# Designing a minibinder against BolA

The target is the stress-induced morphogen BolA from Pseudomonadota.

Target sequence: MVTSEDIKQRLETALDAEVEVIDESHLHAGHEGAKSGGRHYRVKLKSARFNGLRTLARHRLVYDALAEWMKKEIHALAIDSTEDSTEDA

Starting minibinder: SNSPEALVIPMFRDDITEEEVRNAVRYVVSMLRKSREVHLFIVLEDPEDYEEAFRFISRGFKRFLRENGLREDRDIKLRERREGDVLVFIIRKQ

A model of the two together, with the target as the first chain:
């Protein structure tokens, strides 16, 4: 079972990022949301790894870091990414 | 928010259904309440037919947006593109 803290630590390590994770599963679908399995998360990330990257490239980095969980554990992922221009990429 | 909201959804062979497309639209609609622009990335994982899956998802997505009161070129601008195994929608409120 994957927790918000697991997601946070994976992203912090993989992307050298400051990360906040919010479980938004309660906002998705009606009362039968659990029927589809998986949870819905919002991740807010700040990392120099995003510097100069377009949105698709940033999202690919995040998706790839969490790929093993993106079926059974994570059904949908909302991403708010921020460059860190105070550090070199 | 200042930057576009992004939503990434994996869709596996058995999950390429109208219900999953409708669920994606509902999430996008919810995000558009707070943001003027949403980027949706639907990652196809091992579909039987990529072109059929892309067409199915694209048609369903546009239909369900209209059912939620969001008409292309009236309420939103919608851009669609394919990048390998990913179907990208860029949705912006007008």
């Amino acid at each position: 079972m994957v927790t918000s803290e697991d997601i946070k630590q994976r992203l912090e390590t993989a992307l050298d990022a400051e990360v906040e994770v919010i479980d938004e599963s309660h906002l998705h679908a009606g009362h039968e949301g659990a029927k589809s399995g998986g949870r819905h998360y919002r991740v807010k990330l700040k990392s120099a790894r995003f510097n100069g990257l377009r949105t698709l490239a940033r999202h690919r980095l995040v998706y790839d870091a969490l790929a093993e969980w993106m079926k059974k554990e994570i059904h949908a992922l909302a991403i708010d990414s921020t460059e860190d221009s105070t550090e070199d990429a | 928010s200042n930057s576009p909201e992004a939503l990434v959804i994996p869709m596996f062979r058995d999950d390429i259904t109208e219900e999953e497309v409708r669920n994606a639209v509902r999430y996008v609609v919810s995000m558009l309440r707070k943001s003027r622009e949403v980027h949706l990335f639907i990652v196809l994982e091992d579909p039987e037919d990529y072109e059929e899956a892309f067409r199915f998802i694209s048609r369903g997505f546009k239909r369900f947006l209209r059912e939620n009161g969001l008409r292309e070129d009236r309420d939103i601008k919608l851009r669609e593109r394919r990048e390998g195994d990913v179907l990208v929608f860029i949705i912006r409120k007008q």

Every structure here is modelled, and every effect on binding is a computed judgment of the interface, not a measurement.

1. We begin with Tyr27→His/Phe41→Leu in the binder. Tyr27, on the first helix, hydrogen-bonds to target Glu24 and rests on Ala76, while Phe41, on the second strand, lies against target Thr55, Leu56 and His59. The design ranks about level with the starting sequence, which remains our baseline. His27 hydrogen-bonds to target His28, Leu41 only grazes target His59, and binder Val88 now meets target Leu56. The new contacts may offset the lost ones.

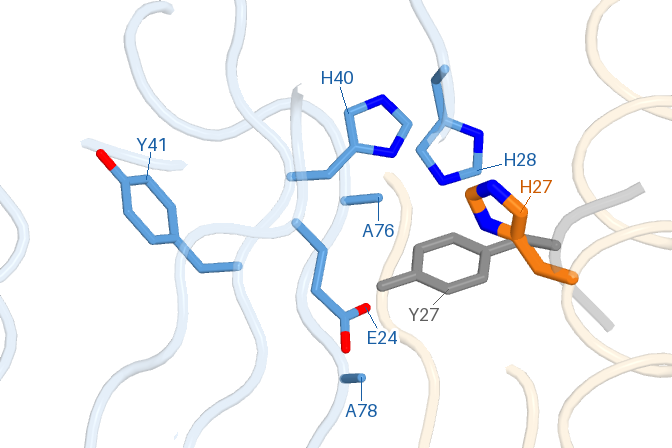
Tyr27→His near target Glu24, His28 and Ala76, with the old side chain gray, the new one orange and target residues blue. Throughout, dashed lines are the polar contacts of just the one model drawn; the text follows the consensus of the predictions, so the two can differ.

2. Next comes Met31→Leu/Phe41→Asn. Helical Met31 only brushes target Arg42 and Ala78, whereas Phe41 covers Thr55, Leu56 and His59. Predicted affinity increases, and both substitutions enter the baseline. Leu31 stays at the fringe, and Asn41 hydrogen-bonds to target His59. That bond may compensate for the missing ring, but either substitution could be responsible for the gain.

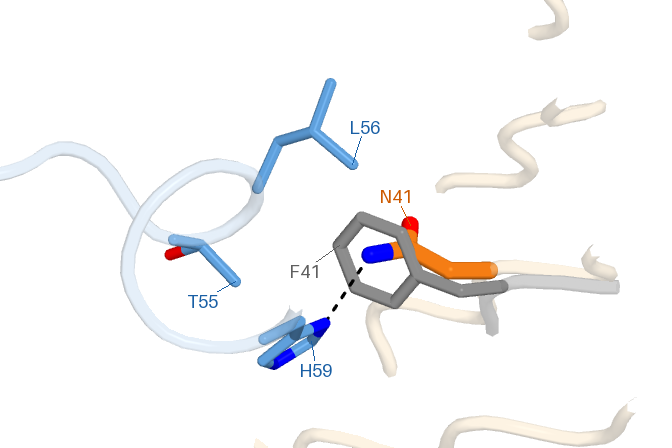
Phe41→Asn beside target Thr55, Leu56 and His59.

3. Now take Glu5→Gly/Glu19→Asp. Glu5, on the first strand, forms a salt bridge with target Arg42, and helical Glu19 has no lasting partner on the target. The calculation strongly disfavors this design. Gly5 scarcely reaches target Asp80, Asp19 remains out of contact, and binder Asn41 stops leaning on target His59. The lost salt bridge is the likeliest cause, and glycine may also loosen the strand.

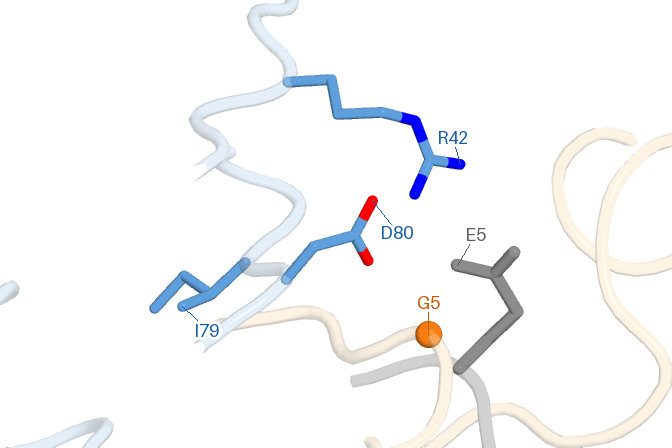
Glu5→Gly near target Arg42, Ile79 and Asp80.

4. Ala6→Trp/Asn41→Phe alters two strands. Ala6 touches target His59 and makes a backbone hydrogen bond with Ile79, while Asn41 hydrogen-bonds to the same histidine. This design outperforms the baseline in silico and replaces it, carrying Trp6, Leu31 and the original Phe41. Trp6 keeps the backbone bond and spreads over target Thr55 and His59, and Phe41 meets Leu56. Together they probably bury more of the target helix.

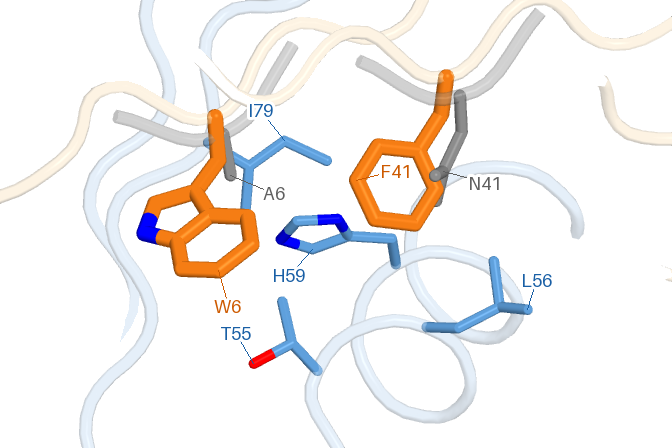
Ala6→Trp and Asn41→Phe with target Thr55, Leu56, His59 and Ile79.

5. Consider Leu7→Phe/Arg26→Leu. Leu7 skims the target strand at Ala76, Leu77 and Ala78, and Arg26, on the binder's helix, lies against target His31. Predicted affinity decreases sharply. The binder shifts position, with Phe7 on target Ala76 and Ala78, Leu26 still on His31, and binder Asp15 paired with target Lys71. These contacts offer no clear explanation for the drop.

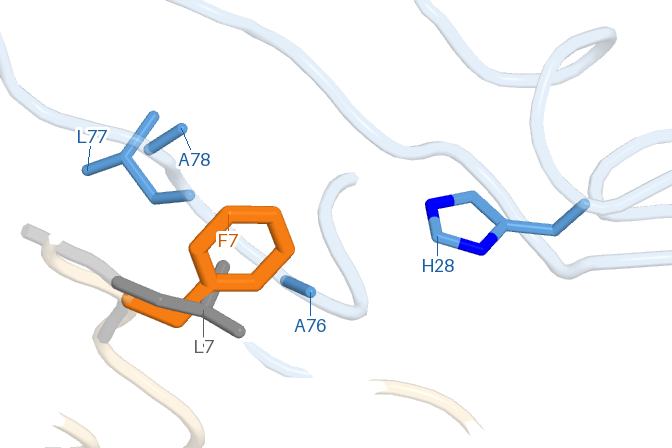
Leu7→Phe near target His28, Ala76, Leu77 and Ala78.

6. In Trp6→Tyr/Leu7→Phe, we replace the tryptophan covering target Thr55 and His59 and the leucine skimming the target strand. The ranking is essentially unchanged, so the baseline stays. Tyr6 preserves the tryptophan's contacts, Phe7 lies across target Ala76, Leu77 and Ala78, and binder Asp15 again pairs with target Lys71. Since Phe7 is tolerated here, suspicion for the previous design falls on the loss of binder Arg26.

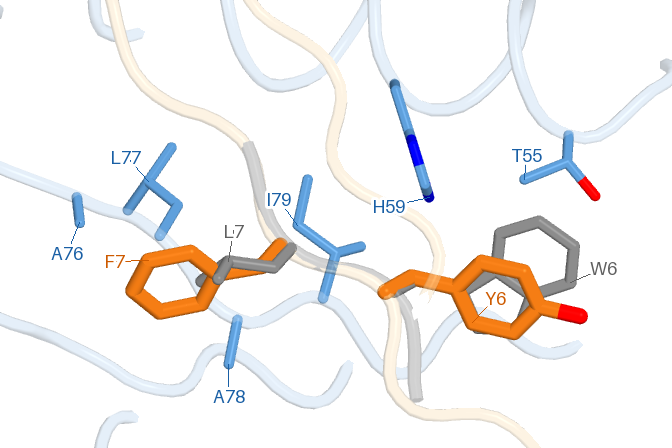
Trp6→Tyr and Leu7→Phe with target Thr55, His59 and Ala76 through Ile79.

7. We turn to Tyr27→Arg/Glu83→Leu. In the current baseline, Tyr27 nestles among target His28, His40 and Ala76 and hydrogen-bonds to His40. Glu83, on the third strand, rests against target Leu56. The design ranks far worse. No reliable binding arrangement emerges, so we cannot read off new contacts. A flexible, positive arginine may suit those histidines poorly, though Leu83 could be just as responsible.

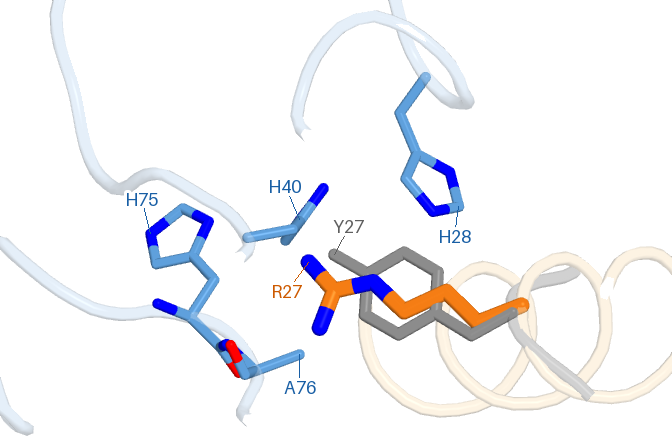
Tyr27→Arg laid onto the earlier design's pose, near target His28, His40 and Ala76.

8. Val8→Asn/Asp85→Leu involves the first strand and a loop. Val8 sits against target His59 and Tyr63, its backbone bonded to Leu77, while Asp85 forms a salt bridge with target Arg60. This pair underperforms by a wide margin in silico. Asn8 retains the backbone bond but leaves His59 and Tyr63 for Leu77, and Leu85 finds no partner. Putting an amide in a largely nonpolar spot and removing a charge pair may both be costly.

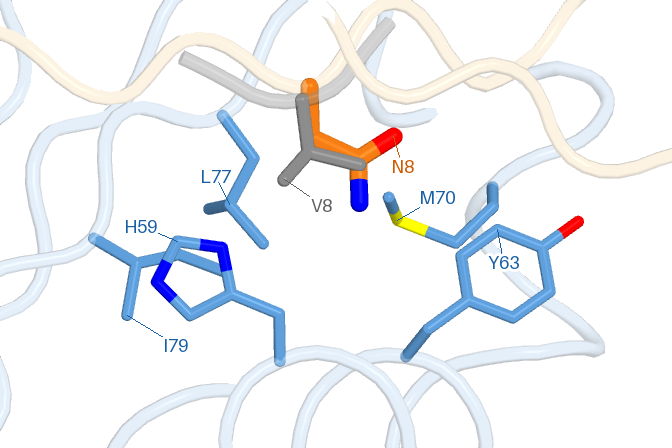
Val8→Asn among target His59, Tyr63, Leu77 and Ile79.

9. With Leu31→Phe/Asp85→Phe, rings replace a leucine that just reaches target Arg42 and the aspartate paired with Arg60. Predicted affinity decreases. Phe31 settles against target His40, but Phe85 makes no stable contact. The added packing apparently does not repay the missing salt bridge.

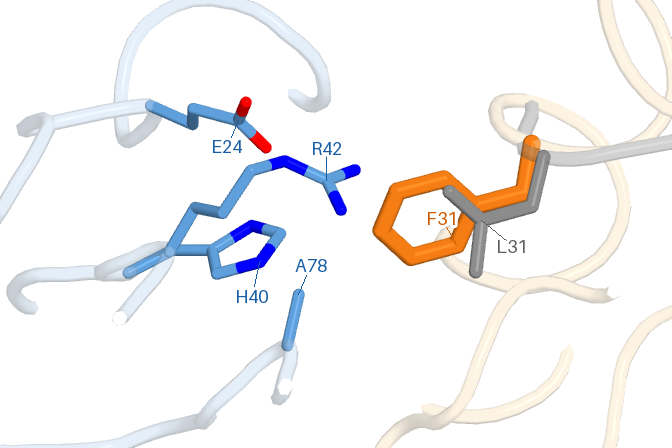
Leu31→Phe near target Glu24, His40, Arg42 and Ala78.

10. Next is Phe12→Trp/Asp85→Val. Phe12, on the first strand, lies against target Met70 and Lys71, and Asp85 holds Arg60. The design ranks worse than the baseline. Trp12 keeps Lys71 but loses Met70, and Val85 does not engage the target. The larger ring gains no new partner, and the broken salt bridge again probably contributes.

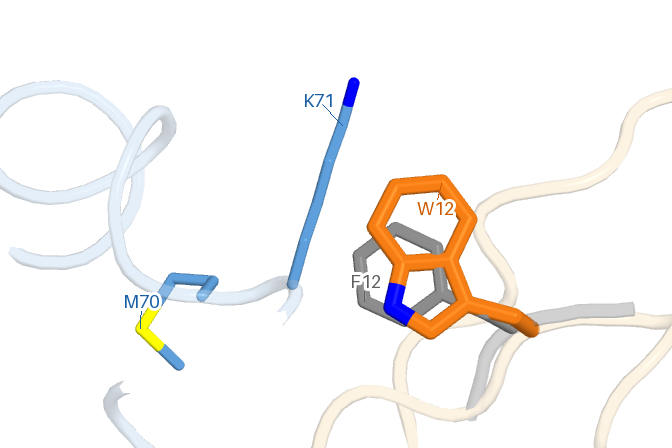
Phe12→Trp beside target Met70 and Lys71.

11. Glu5→Ser/Tyr27→Met replaces the partner of target Arg42 and the ring among target His28, His40 and Ala76. The calculation disfavors it heavily. Ser5 has no lasting contact, Met27 keeps the tyrosine's neighbors without its hydrogen bond, and binder Ile9 leaves target Ala76. Binder Trp6 and Phe41 gain some packing, but it seems a poor exchange for those polar interactions.

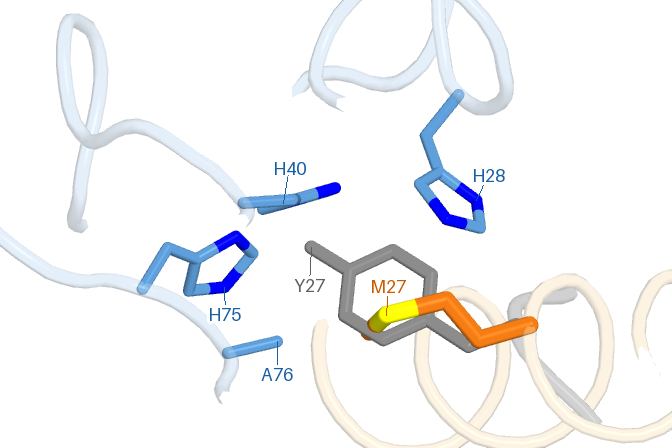
Tyr27→Met among target His28, His40, His75 and Ala76.

12. Glu5→Trp/Tyr27→Gln revisits the same salt bridge and the same ring. Predicted affinity decreases steeply. Trp5 lies on target Arg42 and Ala78, while Gln27 gives up the tyrosine's contacts to hydrogen-bond with target His75. Binder Val8, Ile9 and Pro10 also lose contacts. Bulk at position 5 seems no substitute for charge, although Gln27 may share the blame.

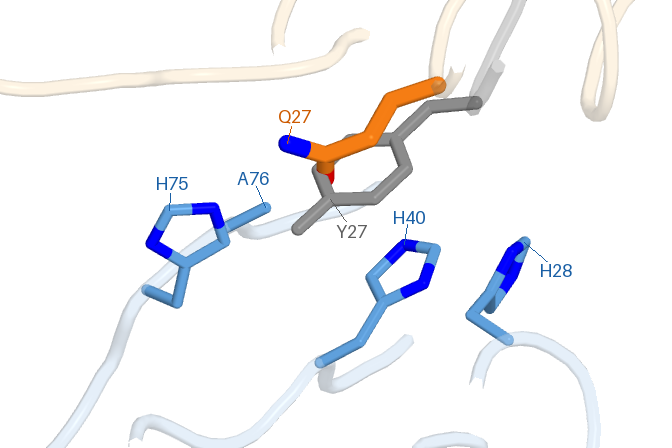
Tyr27→Gln near target His28, His40, His75 and Ala76.

13. Now consider Pro10→Ile/Glu45→Thr. Pro10, on the first strand, rests on target Tyr63 and Met70, and Glu45, on the second, touches and hydrogen-bonds to Tyr63. The design ranks much worse. Ile10 only grazes target His75 and Ala76, and Thr45 loses contact. The strand pairing slips: binder residues 7 and 9 now bond to the backbone of target Ile79 and Leu77, and binder Glu5 loses target Arg42. Proline, which has no backbone NH to donate, may help fix the original register.

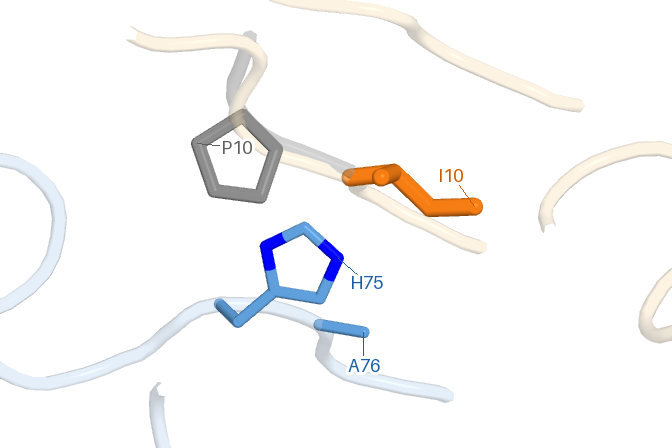
Pro10→Ile near target His75 and Ala76, with the old binder laid onto the new pose.

14. Glu45→Ile/Asp85→Arg exchanges the acids that engage target Tyr63 and Arg60. It underperforms markedly in silico. Neither new side chain holds on to the target, and binder Pro10 comes off target Tyr63. Arg85 puts a positive charge where Arg60 had a negative partner, so repulsion may add to the loss.

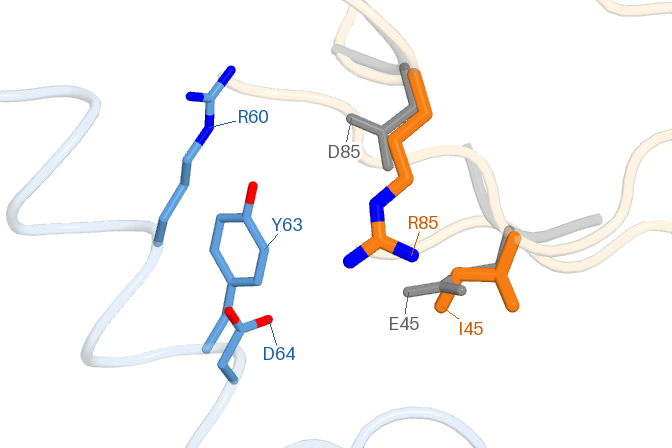
Glu45→Ile and Asp85→Arg near target Arg60, Tyr63 and Asp64.

15. In Pro10→Glu/Ser30→Glu, we change the proline on target Tyr63 and Met70 and a helical serine that hardly reaches target Leu27. Predicted affinity decreases greatly. The complex is too uncertain for us to assign contacts. A carboxylate plausibly fits the proline's nonpolar site badly, but we cannot separate that from any effect of Glu30.

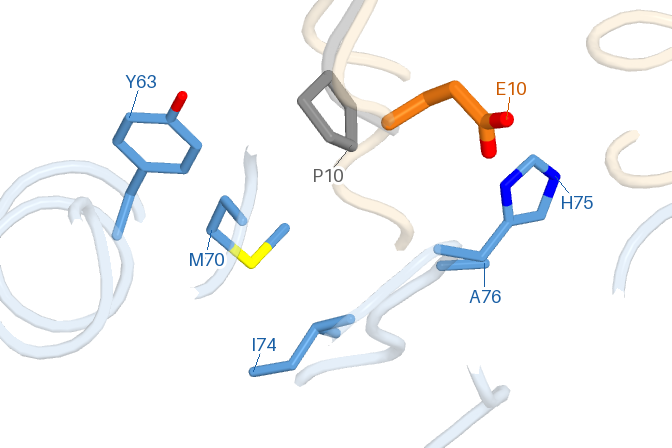
Pro10→Glu near target Tyr63, Met70 and Ile74.

16. Then we have Trp6→Val/Glu45→Val. Trp6 covers target Thr55 and His59, and Glu45 hydrogen-bonds to target Tyr63. The calculation favors this design, and both valines join the baseline. Val6 keeps its backbone bond and fits against target Thr55 and Ile79, while Val45 lightly touches Tyr63 and Lys71. Binder His39 gains a hydrogen bond to target Thr55, although Ile9 and Pro10 shed some packing. Valine suits strands, and its smaller size at position 6 may let His39 approach. Neither substitution is tested alone.

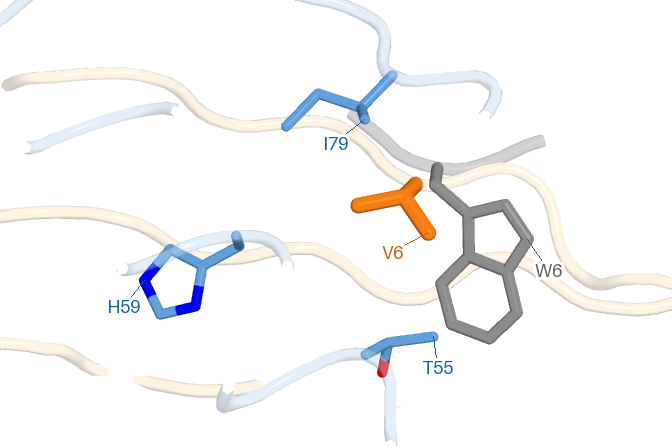
Trp6→Val with target Thr55, His59 and Ile79.

17. Phe41→Lys/Glu83→Ile concerns the target helix, where Phe41 now spans Thr55, Leu56 and His59, and Glu83 touches Leu56. The design ranks far below the baseline. It yields no trustworthy model of the complex. Position 41 has accepted leucine and asparagine, so lysine's charge may be the problem. Equally, this uncertainty also appeared when Glu83 became leucine.

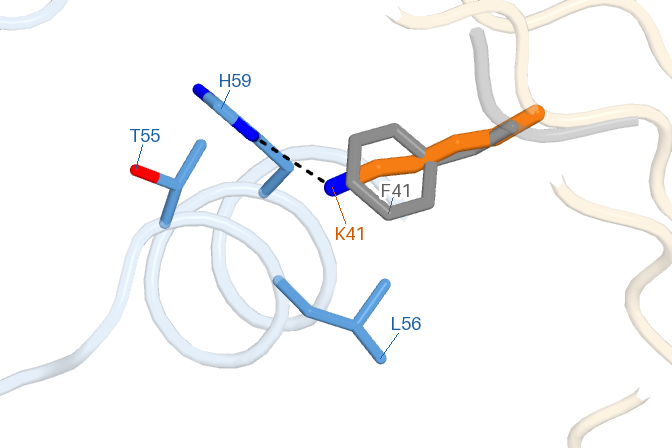
Phe41→Lys beside target Thr55, Leu56 and His59.

18. Val45→Ile/Val88→Ser changes two light contacts: Val45 with target Tyr63 and Lys71, and Val88, on the fourth strand, with target Leu56. Predicted affinity decreases substantially. Ile45 still brushes Tyr63, but Ser88 loses contact, binder Glu83 leaves target Leu56, and binder His39 loses its hydrogen bond to target Thr55. Val88 may support this part of the sheet, though a cost from Ile45 cannot be excluded.

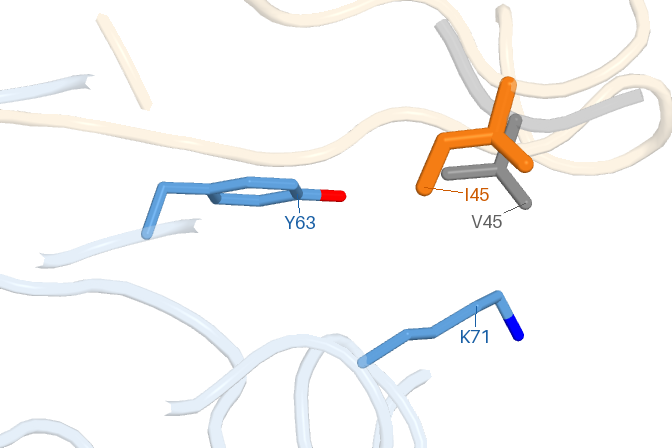
Val45→Ile near target Tyr63 and Lys71.

The best overall is design 16, which ranks far better than the start in silico and has a confidently predicted interface. Its net substitutions are Ala6→Val/Met31→Leu/Glu45→Val.

Final sequence: SNSPEVLVIPMFRDDITEEEVRNAVRYVVSLLRKSREVHLFIVLVDPEDYEEAFRFISRGFKRFLRENGLREDRDIKLRERREGDVLVFIIRKQ

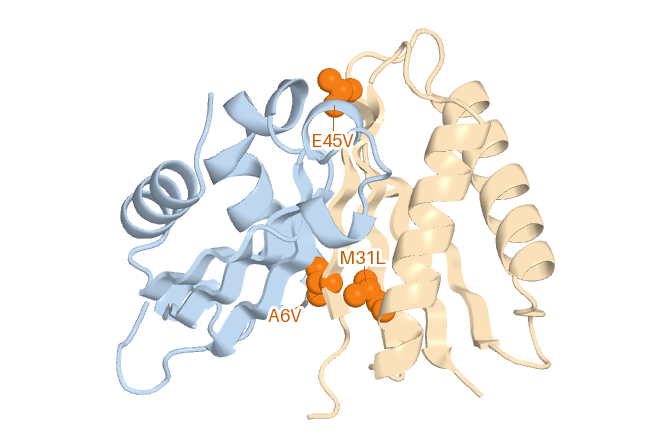
The final complex, with the target pale blue, the binder pale orange and side chains that differ from the start as orange spheres.

So what does BolA want? The predictions favor a binder strand whose residues 6 and 8 pair with the backbone of target Ile79 and Leu77. Its side chains are mostly nonpolar: valine at 6, where aromatic rings also fit, valine at 8 against target His59, Tyr63 and Ile79, and Pro10 and Phe12 against target Met70. On the second strand, binder His39, Phe41 and Val43 cover the target helix from Thr55 to Tyr63, with uncharged residues tolerated at 41. Binder position 27 appears to prefer a ring, tyrosine or histidine, near target His28.

The calculations also favor two acids, binder Glu5 for target Arg42 and binder Asp85 for target Arg60. Every design that replaces either ranks worse, though always alongside a second substitution. With the same caveat, they argue against a polar residue at binder position 8 or 88, a positive charge at 27 or 41, and replacing Pro10, Arg26 or Glu83. Above all, they favor keeping the strand register and the salt bridges over adding bulk.